The target was a flavodoxin domain-containing protein from Oscillospiraceae.

Target sequence: MKAIVYTSQTGHTQRYAQMLAERTGVPAYSLKEAGKSLRRGEEIFYMGWLMAGTVKGLQSAMDRYTIRGAAIVGVSPQGNGDLWTEARINGGYSDSGGRLFYLQGGYAPEKLGFFYRMMMKPMAGSVVRQVQARGEAATDQERRMAEIFQHGGDFVREEALDEIVRWFREGPHDGEVKAVPSVDI

Starting minibinder sequence: MSEASRRRAERAIELLQRHPTSLEVFVEFARLAEEIARDGGDPQAAIALELFRMVIAELEARSQ

Modelled complex:
Amino acid sequence: MKAIVYTSQTGHTQRYAQMLAERTGVPAYSLKEAGKSLRRGEEIFYMGWLMAGTVKGLQSAMDRYTIRGAAIVGVSPQGNGDLWTEARINGGYSDSGGRLFYLQGGYAPEKLGFFYRMMMKPMAGSVVRQVQARGEAATDQERRMAEIFQHGGDFVREEALDEIVRWFREGPHDGEVKAVPSVDI
Amino acid sequence: MSEASRRRAERAIELLQRHPTSLEVFVEFARLAEEIARDGGDPQAAIALELFRMVIAELEARSQ
């Protein structure tokens, strides 16, 4: 692949792209700046963030470049089934055209706007109460879900890229997207 | 924010007051966040949507 091309909003996607570039020796460019260094139709790895059932910038990148693989950055430990599936379908990205990966980025509740904080705060209490009501039946996944919902976090880890780095070395494969390992809180 | 989004927000707040632990509350807030994200491309709404969908998925998995 000629380059890594990314679209980032909160910096998590950019950090992953920079880490991947360092580990592979493949240069990273933002989607807005990529045209200065790349010709149309060049082979790239794309990184974008999950945008309500789409991948931010993916369609624009597909119009200009040949995407051999992509990563979607989201806030959940693993790609949410319906949003993840919707992003694959609505993004127009085919697994037969390349590999698709999931990476956990993060969020900070204090960086959300006042409206969203007011909306989510009472729901956080509900989430905690429901996990507590399960008592001994509560799983580590349920507790982690509640922690992320209440407190957010920064889950960018170099190890999350291990599968992608291996894929860069072995060449592109067609197939189902595999979730990368979650970061423990 | 659109008039439709405001009306949905008002309905979701009413549901929360009556049914504070209800799956319906999470579903209504997820629909609101989705509408705002799709209509305006709001990245904060997109983050909220992911979080609401994460909770919904866990609650539905446990209802078996």

Every structure and binding outcome here was computed by prediction, not measured.

The first mutant had methionine in place of Asp42 and tryptophan in place of Pro43. According to the prediction, it bound far worse than the parent, meaning the best design so far, here the starting one. The binder's loop residue Asp42 had hydrogen-bonded to target Tyr116, while Pro43, opening helix 3, had rested against target Gln9 and Trp49. The mutant could not be placed reliably, and neither swap could be blamed alone.

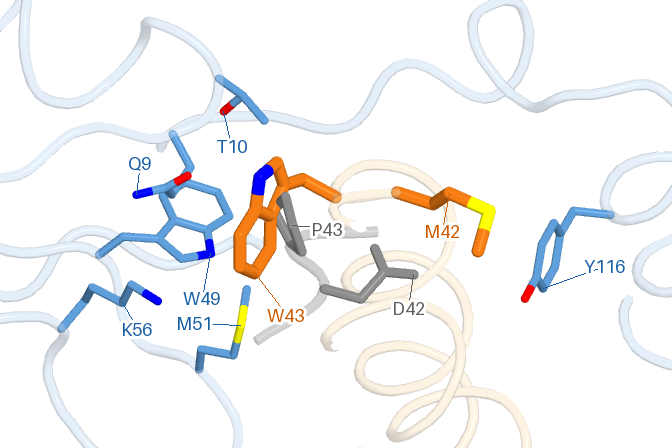
Methionine and tryptophan in place of Asp42 and Pro43 near target Gln9, Trp49 and Tyr116, with old side chains gray, new ones orange and target residues blue. Only one of the repeated predictions is pictured each time, with dashes for its possible hydrogen bonds; a bond that most other predictions lack is treated as absent in the text.

With tryptophan in place of Gln44, predicted binding went down. This helix 3 glutamine had touched target Leu112 and Tyr116 and hydrogen-bonded to the backbone of target Gly113. Tryptophan kept Leu112 and reached target Thr10 but gave up the other partners, suggesting that extra bulk was a poor substitute for a well-placed amide.

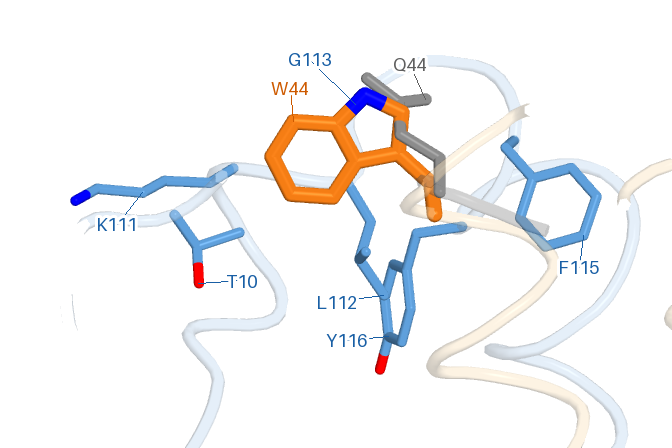
Tryptophan in place of Gln44, with target Thr10, Leu112, Gly113 and Tyr116.

Once phenylalanine was put in place of Ile36 and tyrosine in place of Leu51, the modelled interaction weakened. Ile36, on helix 2, had only grazed the target, whereas Leu51, on helix 3, had nestled among target Val75, Tyr107, Met120 and Phe149. A larger, hydroxyl-bearing ring may have suited that hydrophobic pocket poorly, but the swaps were not separated and no dependable complex emerged.

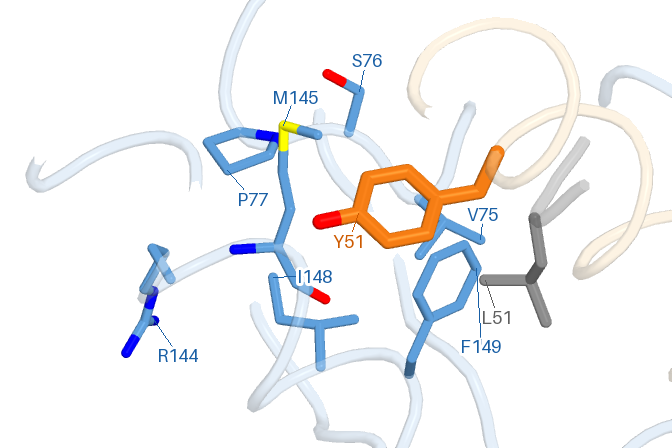
Tyrosine in place of Leu51, with target Val75, Met145, Ile148 and Phe149.

Methionine in place of Ile47 lowered the expected affinity. The helix 3 isoleucine had leaned on target Tyr107, and the mutant's position on the target was uncertain. Both side chains are hydrophobic, so the difference perhaps lay in shape: isoleucine is branched and compact, methionine longer and more flexible.

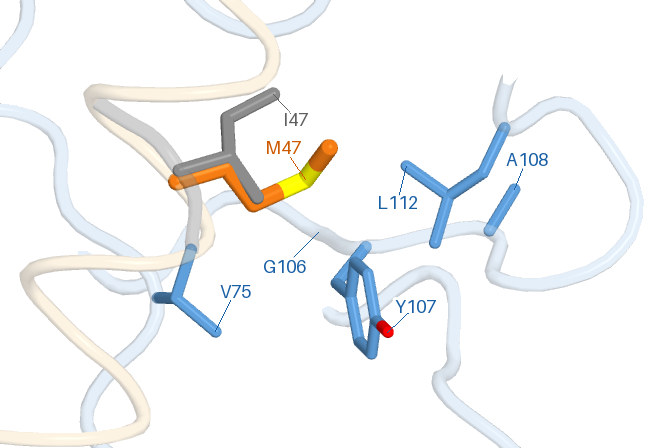
Methionine in place of Ile47, with target Val75, Tyr107 and Leu112.

The mutant with tyrosine in place of Glu34 was predicted to underperform the parent. The swap removed a helix 2 negative charge from beside target Glu86 and added contact with target Ala52. However, the binder shifted, and although contacts formed elsewhere, its hydrogen bonds to target Tyr116 and Gln130 disappeared. Those losses may have outweighed the relief from repulsion.

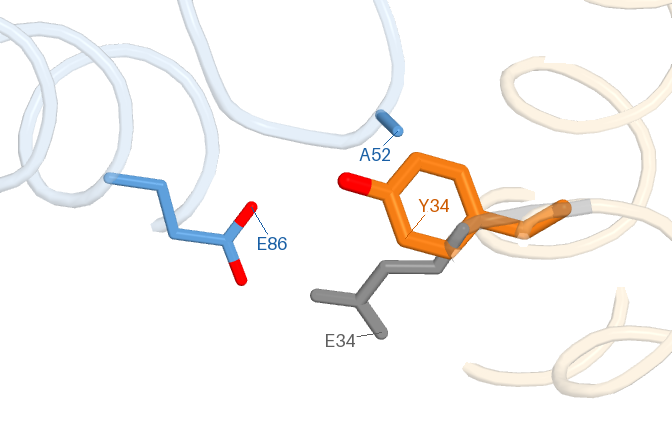
Tyrosine in place of Glu34, with target Ala52 and Glu86.

Alanine in place of Asp42 was an affinity-reducing change in the prediction. No trustworthy arrangement of the complex was found, but a methyl group cannot accept the hydrogen bond that this loop aspartate had received from target Tyr116. This single swap showed that the position mattered in its own right.

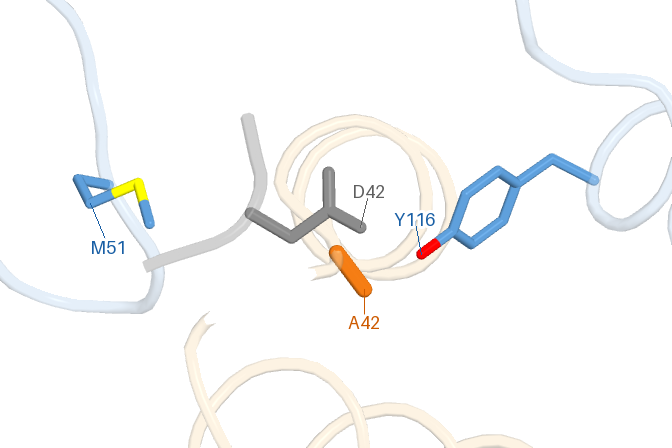
Alanine in place of Asp42, overlaid on the parent's pose with target Met51 and Tyr116.

According to the prediction, the mutant with glycine in place of Asp42 bound worse than the parent. Glycine made no lasting contact with the target, the binder moved, and its nearby Gln44 lost hold of target Gly113 and Tyr116. Taken with the alanine result, this suggested that the aspartate helped anchor the entrance to helix 3.

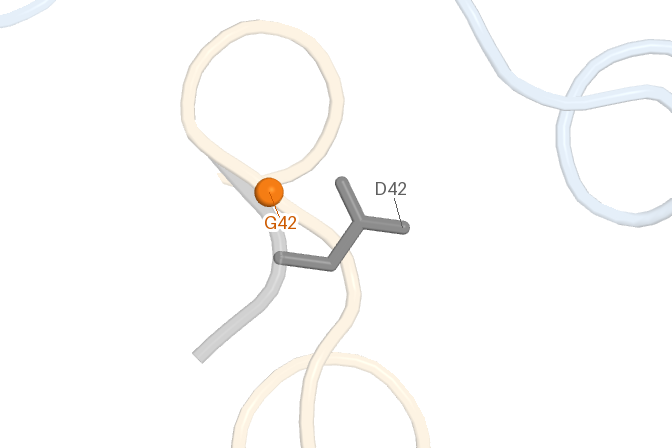
Glycine in place of Asp42, with the parent overlaid on the mutant's pose.

With lysine in place of Phe26, predicted binding stayed about level. The helix 2 ring had lain against target Met123, Ser126 and Val127, while lysine found no steady partner. The binder resettled, losing hydrogen bonds but bringing its Arg6 and Ile13 against target Phe115 and Met119, respectively. These helix 1 contacts may have compensated.

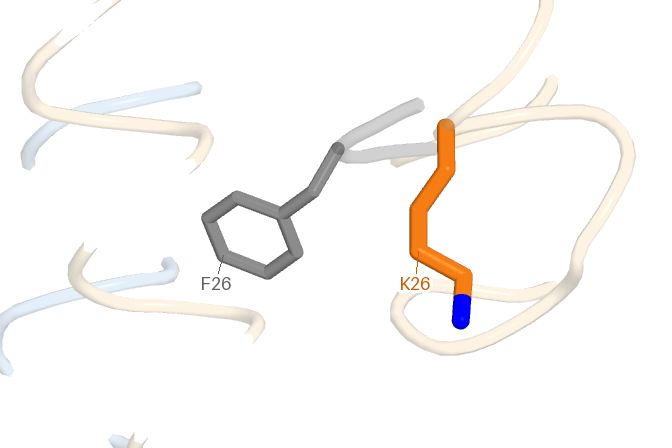
Lysine in place of Phe26, with the parent overlaid on the mutant's pose.

Once valines stood in place of both Asp42 and Arg53, the computed interaction weakened sharply, leaving no credible placement for the binder. Valine could reproduce neither the loop's hydrogen bond to target Tyr116 nor the salt bridge from helix 3 to target Asp82. The result fitted the earlier Asp42 swaps, though the share due to Arg53 remained unknown.

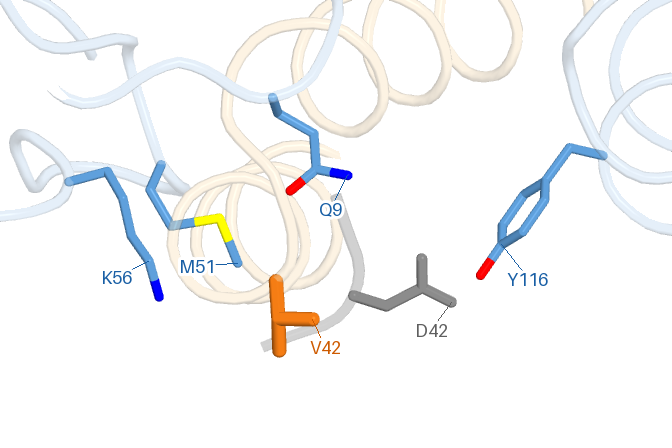
Valine in place of Asp42, overlaid on the parent's pose with target Gln9, Met51 and Tyr116.

Glycine in place of Val55 improved the predicted affinity, and this mutant became the parent. The helix 3 valine had pressed against target Val127, Met145 and Phe149, whereas glycine only skimmed that region. Elsewhere, binder Ala12, Leu16 and Phe26 gained contacts with target Met119, Met118 and Pro122, while binder Pro20 and Thr21 lost backbone hydrogen bonds. Glycine usually destabilizes helices, and the local contacts did not explain the gain. Removing the side chain possibly let the binder seat itself better.

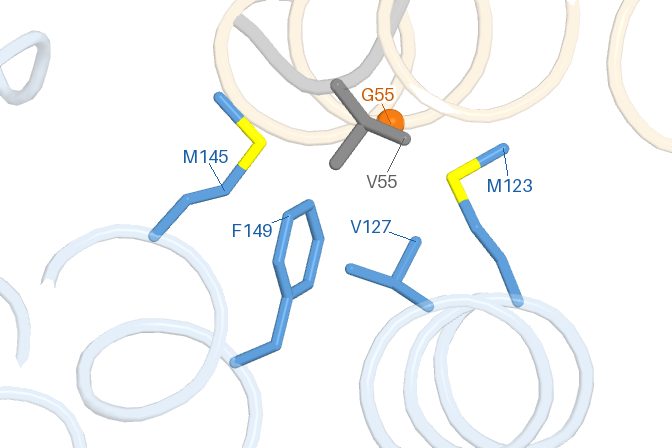
Glycine in place of Val55, with target Met123, Val127, Met145 and Phe149.

Set against this parent, the mutant with tyrosine in place of Glu58 came out ahead in predicted binding. The helix 3 glutamate had hydrogen-bonded to target Gln130 but sat near the like charge of target Glu142. Tyrosine instead hydrogen-bonded to Glu142 and laid its ring among target Gln130, Val131 and Met145. Trading repulsion for a hydrogen bond and broader packing probably accounted for the gain, and the swap was kept.

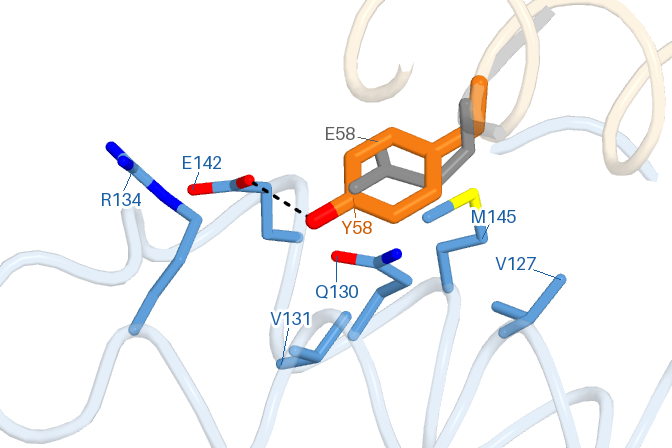
Tyrosine in place of Glu58, with target Gln130, Val131, Glu142 and Met145.

Asparagine in place of Phe29, together with isoleucine in place of Tyr58, was roughly neutral for computed affinity. On helix 2, asparagine hardly reached target Met119, which phenylalanine had contacted. Isoleucine lost the hydrogen bond to target Glu142 but touched target Val127 and Met145, and its backbone hydrogen-bonded to target Arg134. Helix 1 also gained contact with target Phe115, so gains and losses may have cancelled. The parent was retained.

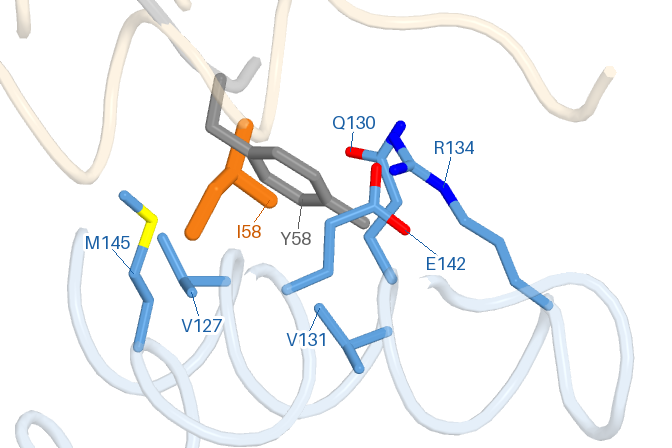
Isoleucine in place of Tyr58, with target Val127, Arg134, Glu142 and Met145.

The next mutant carried valine in place of Phe29 and tyrosine in place of Phe52. According to the prediction, it bound far better than the parent. Valine let go of target Met119, while the helix 3 tyrosine preserved the old ring's packing against target Met119, Met120 and Met123 and added a hydrogen bond to the Met119 backbone. Around target Phe115 and Tyr116, binder Met1 and Arg6 gained contacts as binder Leu32 and Ile36 lost them. The added hydroxyl was a plausible contributor, but neither swap was tested alone. Both were carried forward.

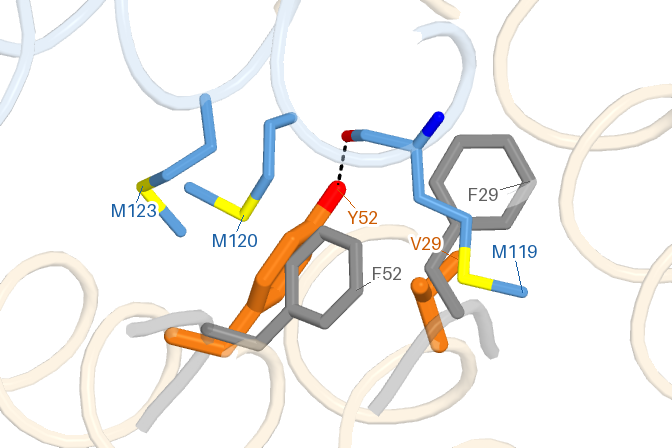
Valine in place of Phe29 and tyrosine in place of Phe52, with target Met119, Met120 and Met123.

With aspartate in place of Thr21 and glutamine in place of Arg62, predicted binding hardly moved. The loop threonine had only brushed target Ser126 and Arg129, whereas aspartate formed a hydrogen bond with the first and a salt bridge with the second. At the end of helix 3, glutamine kept contact with target Gln130 but shed both packing and repulsion with target Arg134. The apparently better pairing did not explain the flat result, and neither swap was kept.

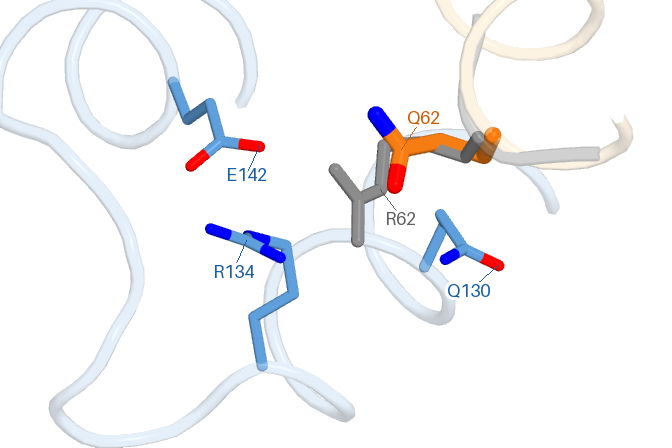
Glutamine in place of Arg62, with target Gln130, Arg134 and Glu142.

Once phenylalanine was introduced in place of Ala45, the modelled interaction became much weaker. The small helix 3 alanine had fitted against target Tyr116. The ring kept that contact and reached target Met119, but binder Arg38 and Gln44 lost their hydrogen bonds to the backbones of target Ala52 and Lys111. The added bulk probably disturbed an already close fit.

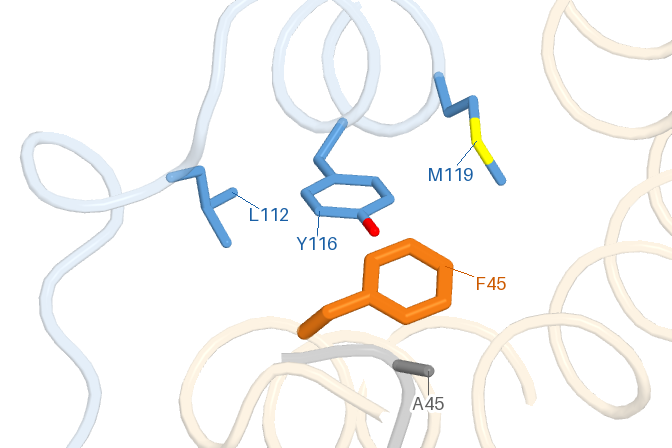
Phenylalanine in place of Ala45, with target Leu112, Tyr116 and Met119.

Phenylalanine in place of Ile56 left the expected affinity essentially as it was, and the parent stood. Both side chains made only glancing contact with target Met123. This helix 3 position apparently lay too near the margin of the interface for a larger hydrophobic group to help.

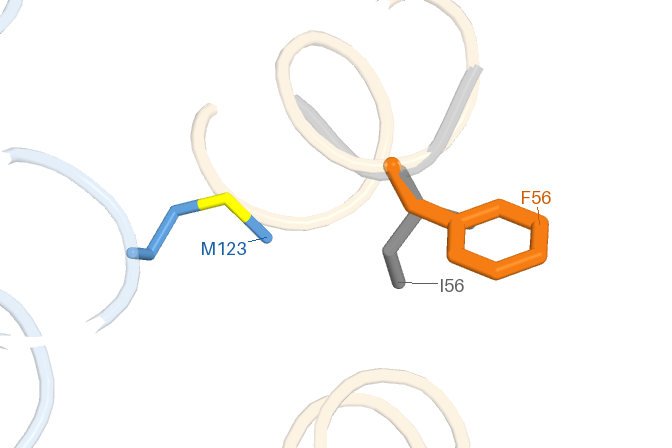
Phenylalanine in place of Ile56, with target Met123.

The mutant with glutamate in place of Arg62 roughly matched the parent in predicted binding and was not adopted. Reversing the charge turned repulsion with target Arg134 into a salt bridge and added a hydrogen bond to target Gln130, but put a negative charge near target Glu142. In this mixed-charge patch, one repulsion may simply have replaced another.

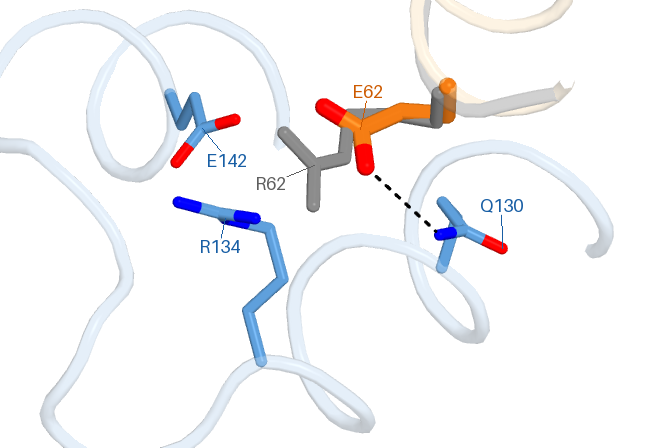
Glutamate in place of Arg62, with target Gln130, Arg134 and Glu142.

Aspartate in place of Glu10, combined with glycine in place of Pro20, was computed to be about neutral for affinity. The shorter acid on helix 1 loosened its contact with target Phe115. The loop proline had scarcely met target Pro122 and Ser126, and glycine just grazed Pro122. These contacts seemed peripheral, and neither swap was retained.

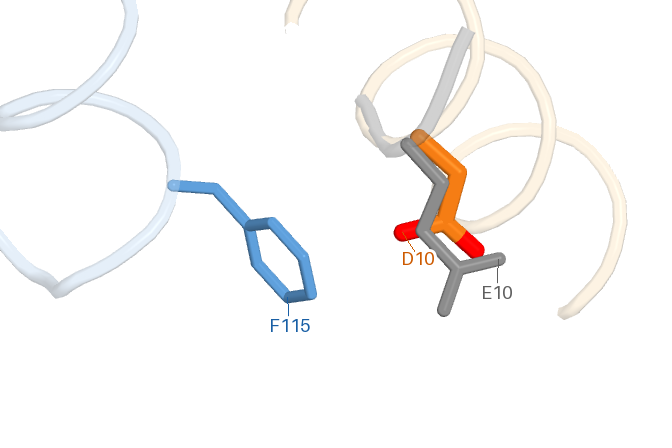
Aspartate in place of Glu10, with target Phe115.

The best design overall carried valine in place of Phe29, tyrosine in place of Phe52, glycine in place of Val55 and tyrosine in place of Glu58. It was predicted to bind far better than the starting design, with a confidently modelled interface.

Final sequence: MSEASRRRAERAIELLQRHPTSLEVFVEVARLAEEIARDGGDPQAAIALELYRMGIAYLEARSQ

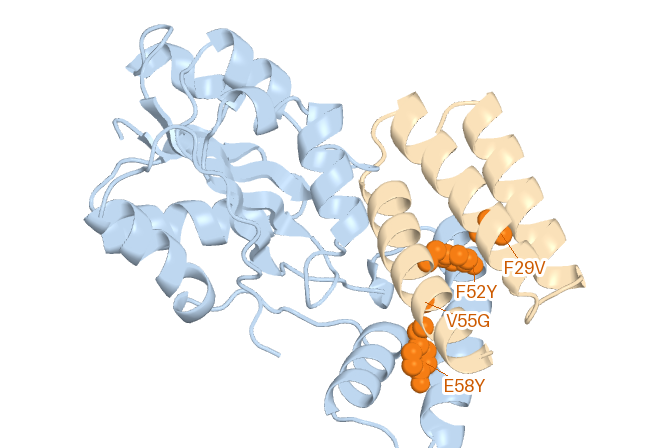
The final complex, with the target pale blue, the binder pale orange and side chains that differ from the start as orange spheres.

Overall, the predictions favored an interface carried by the binder's helix 3 and the preceding loop. At one end, they preferred hydrogen-bonding Asp42 and Gln44 and a small Ala45 around target Tyr116, with branched Ile47 against target Tyr107. In the middle, the best design kept aliphatic Leu51 in its hydrophobic pocket and Glu50, which was never varied, hydrogen-bonded to the backbone of target Val75 and Ser76. Further along, the predictions favored binder Tyr52 against the target's methionine patch, in combination with binder Val29, as well as glycine at position 55 and a neutral residue with good packing, such as tyrosine, at position 58. Binder positions 26, 56 and 62 tolerated the swaps tried.

The predictions disfavored replacing binder Asp42 or Ile47, placing bulky rings at binder positions 34, 44 or 45, and leaving an acid at position 58 beside target Glu142. Extra salt bridges at the rim brought no clear predicted benefit.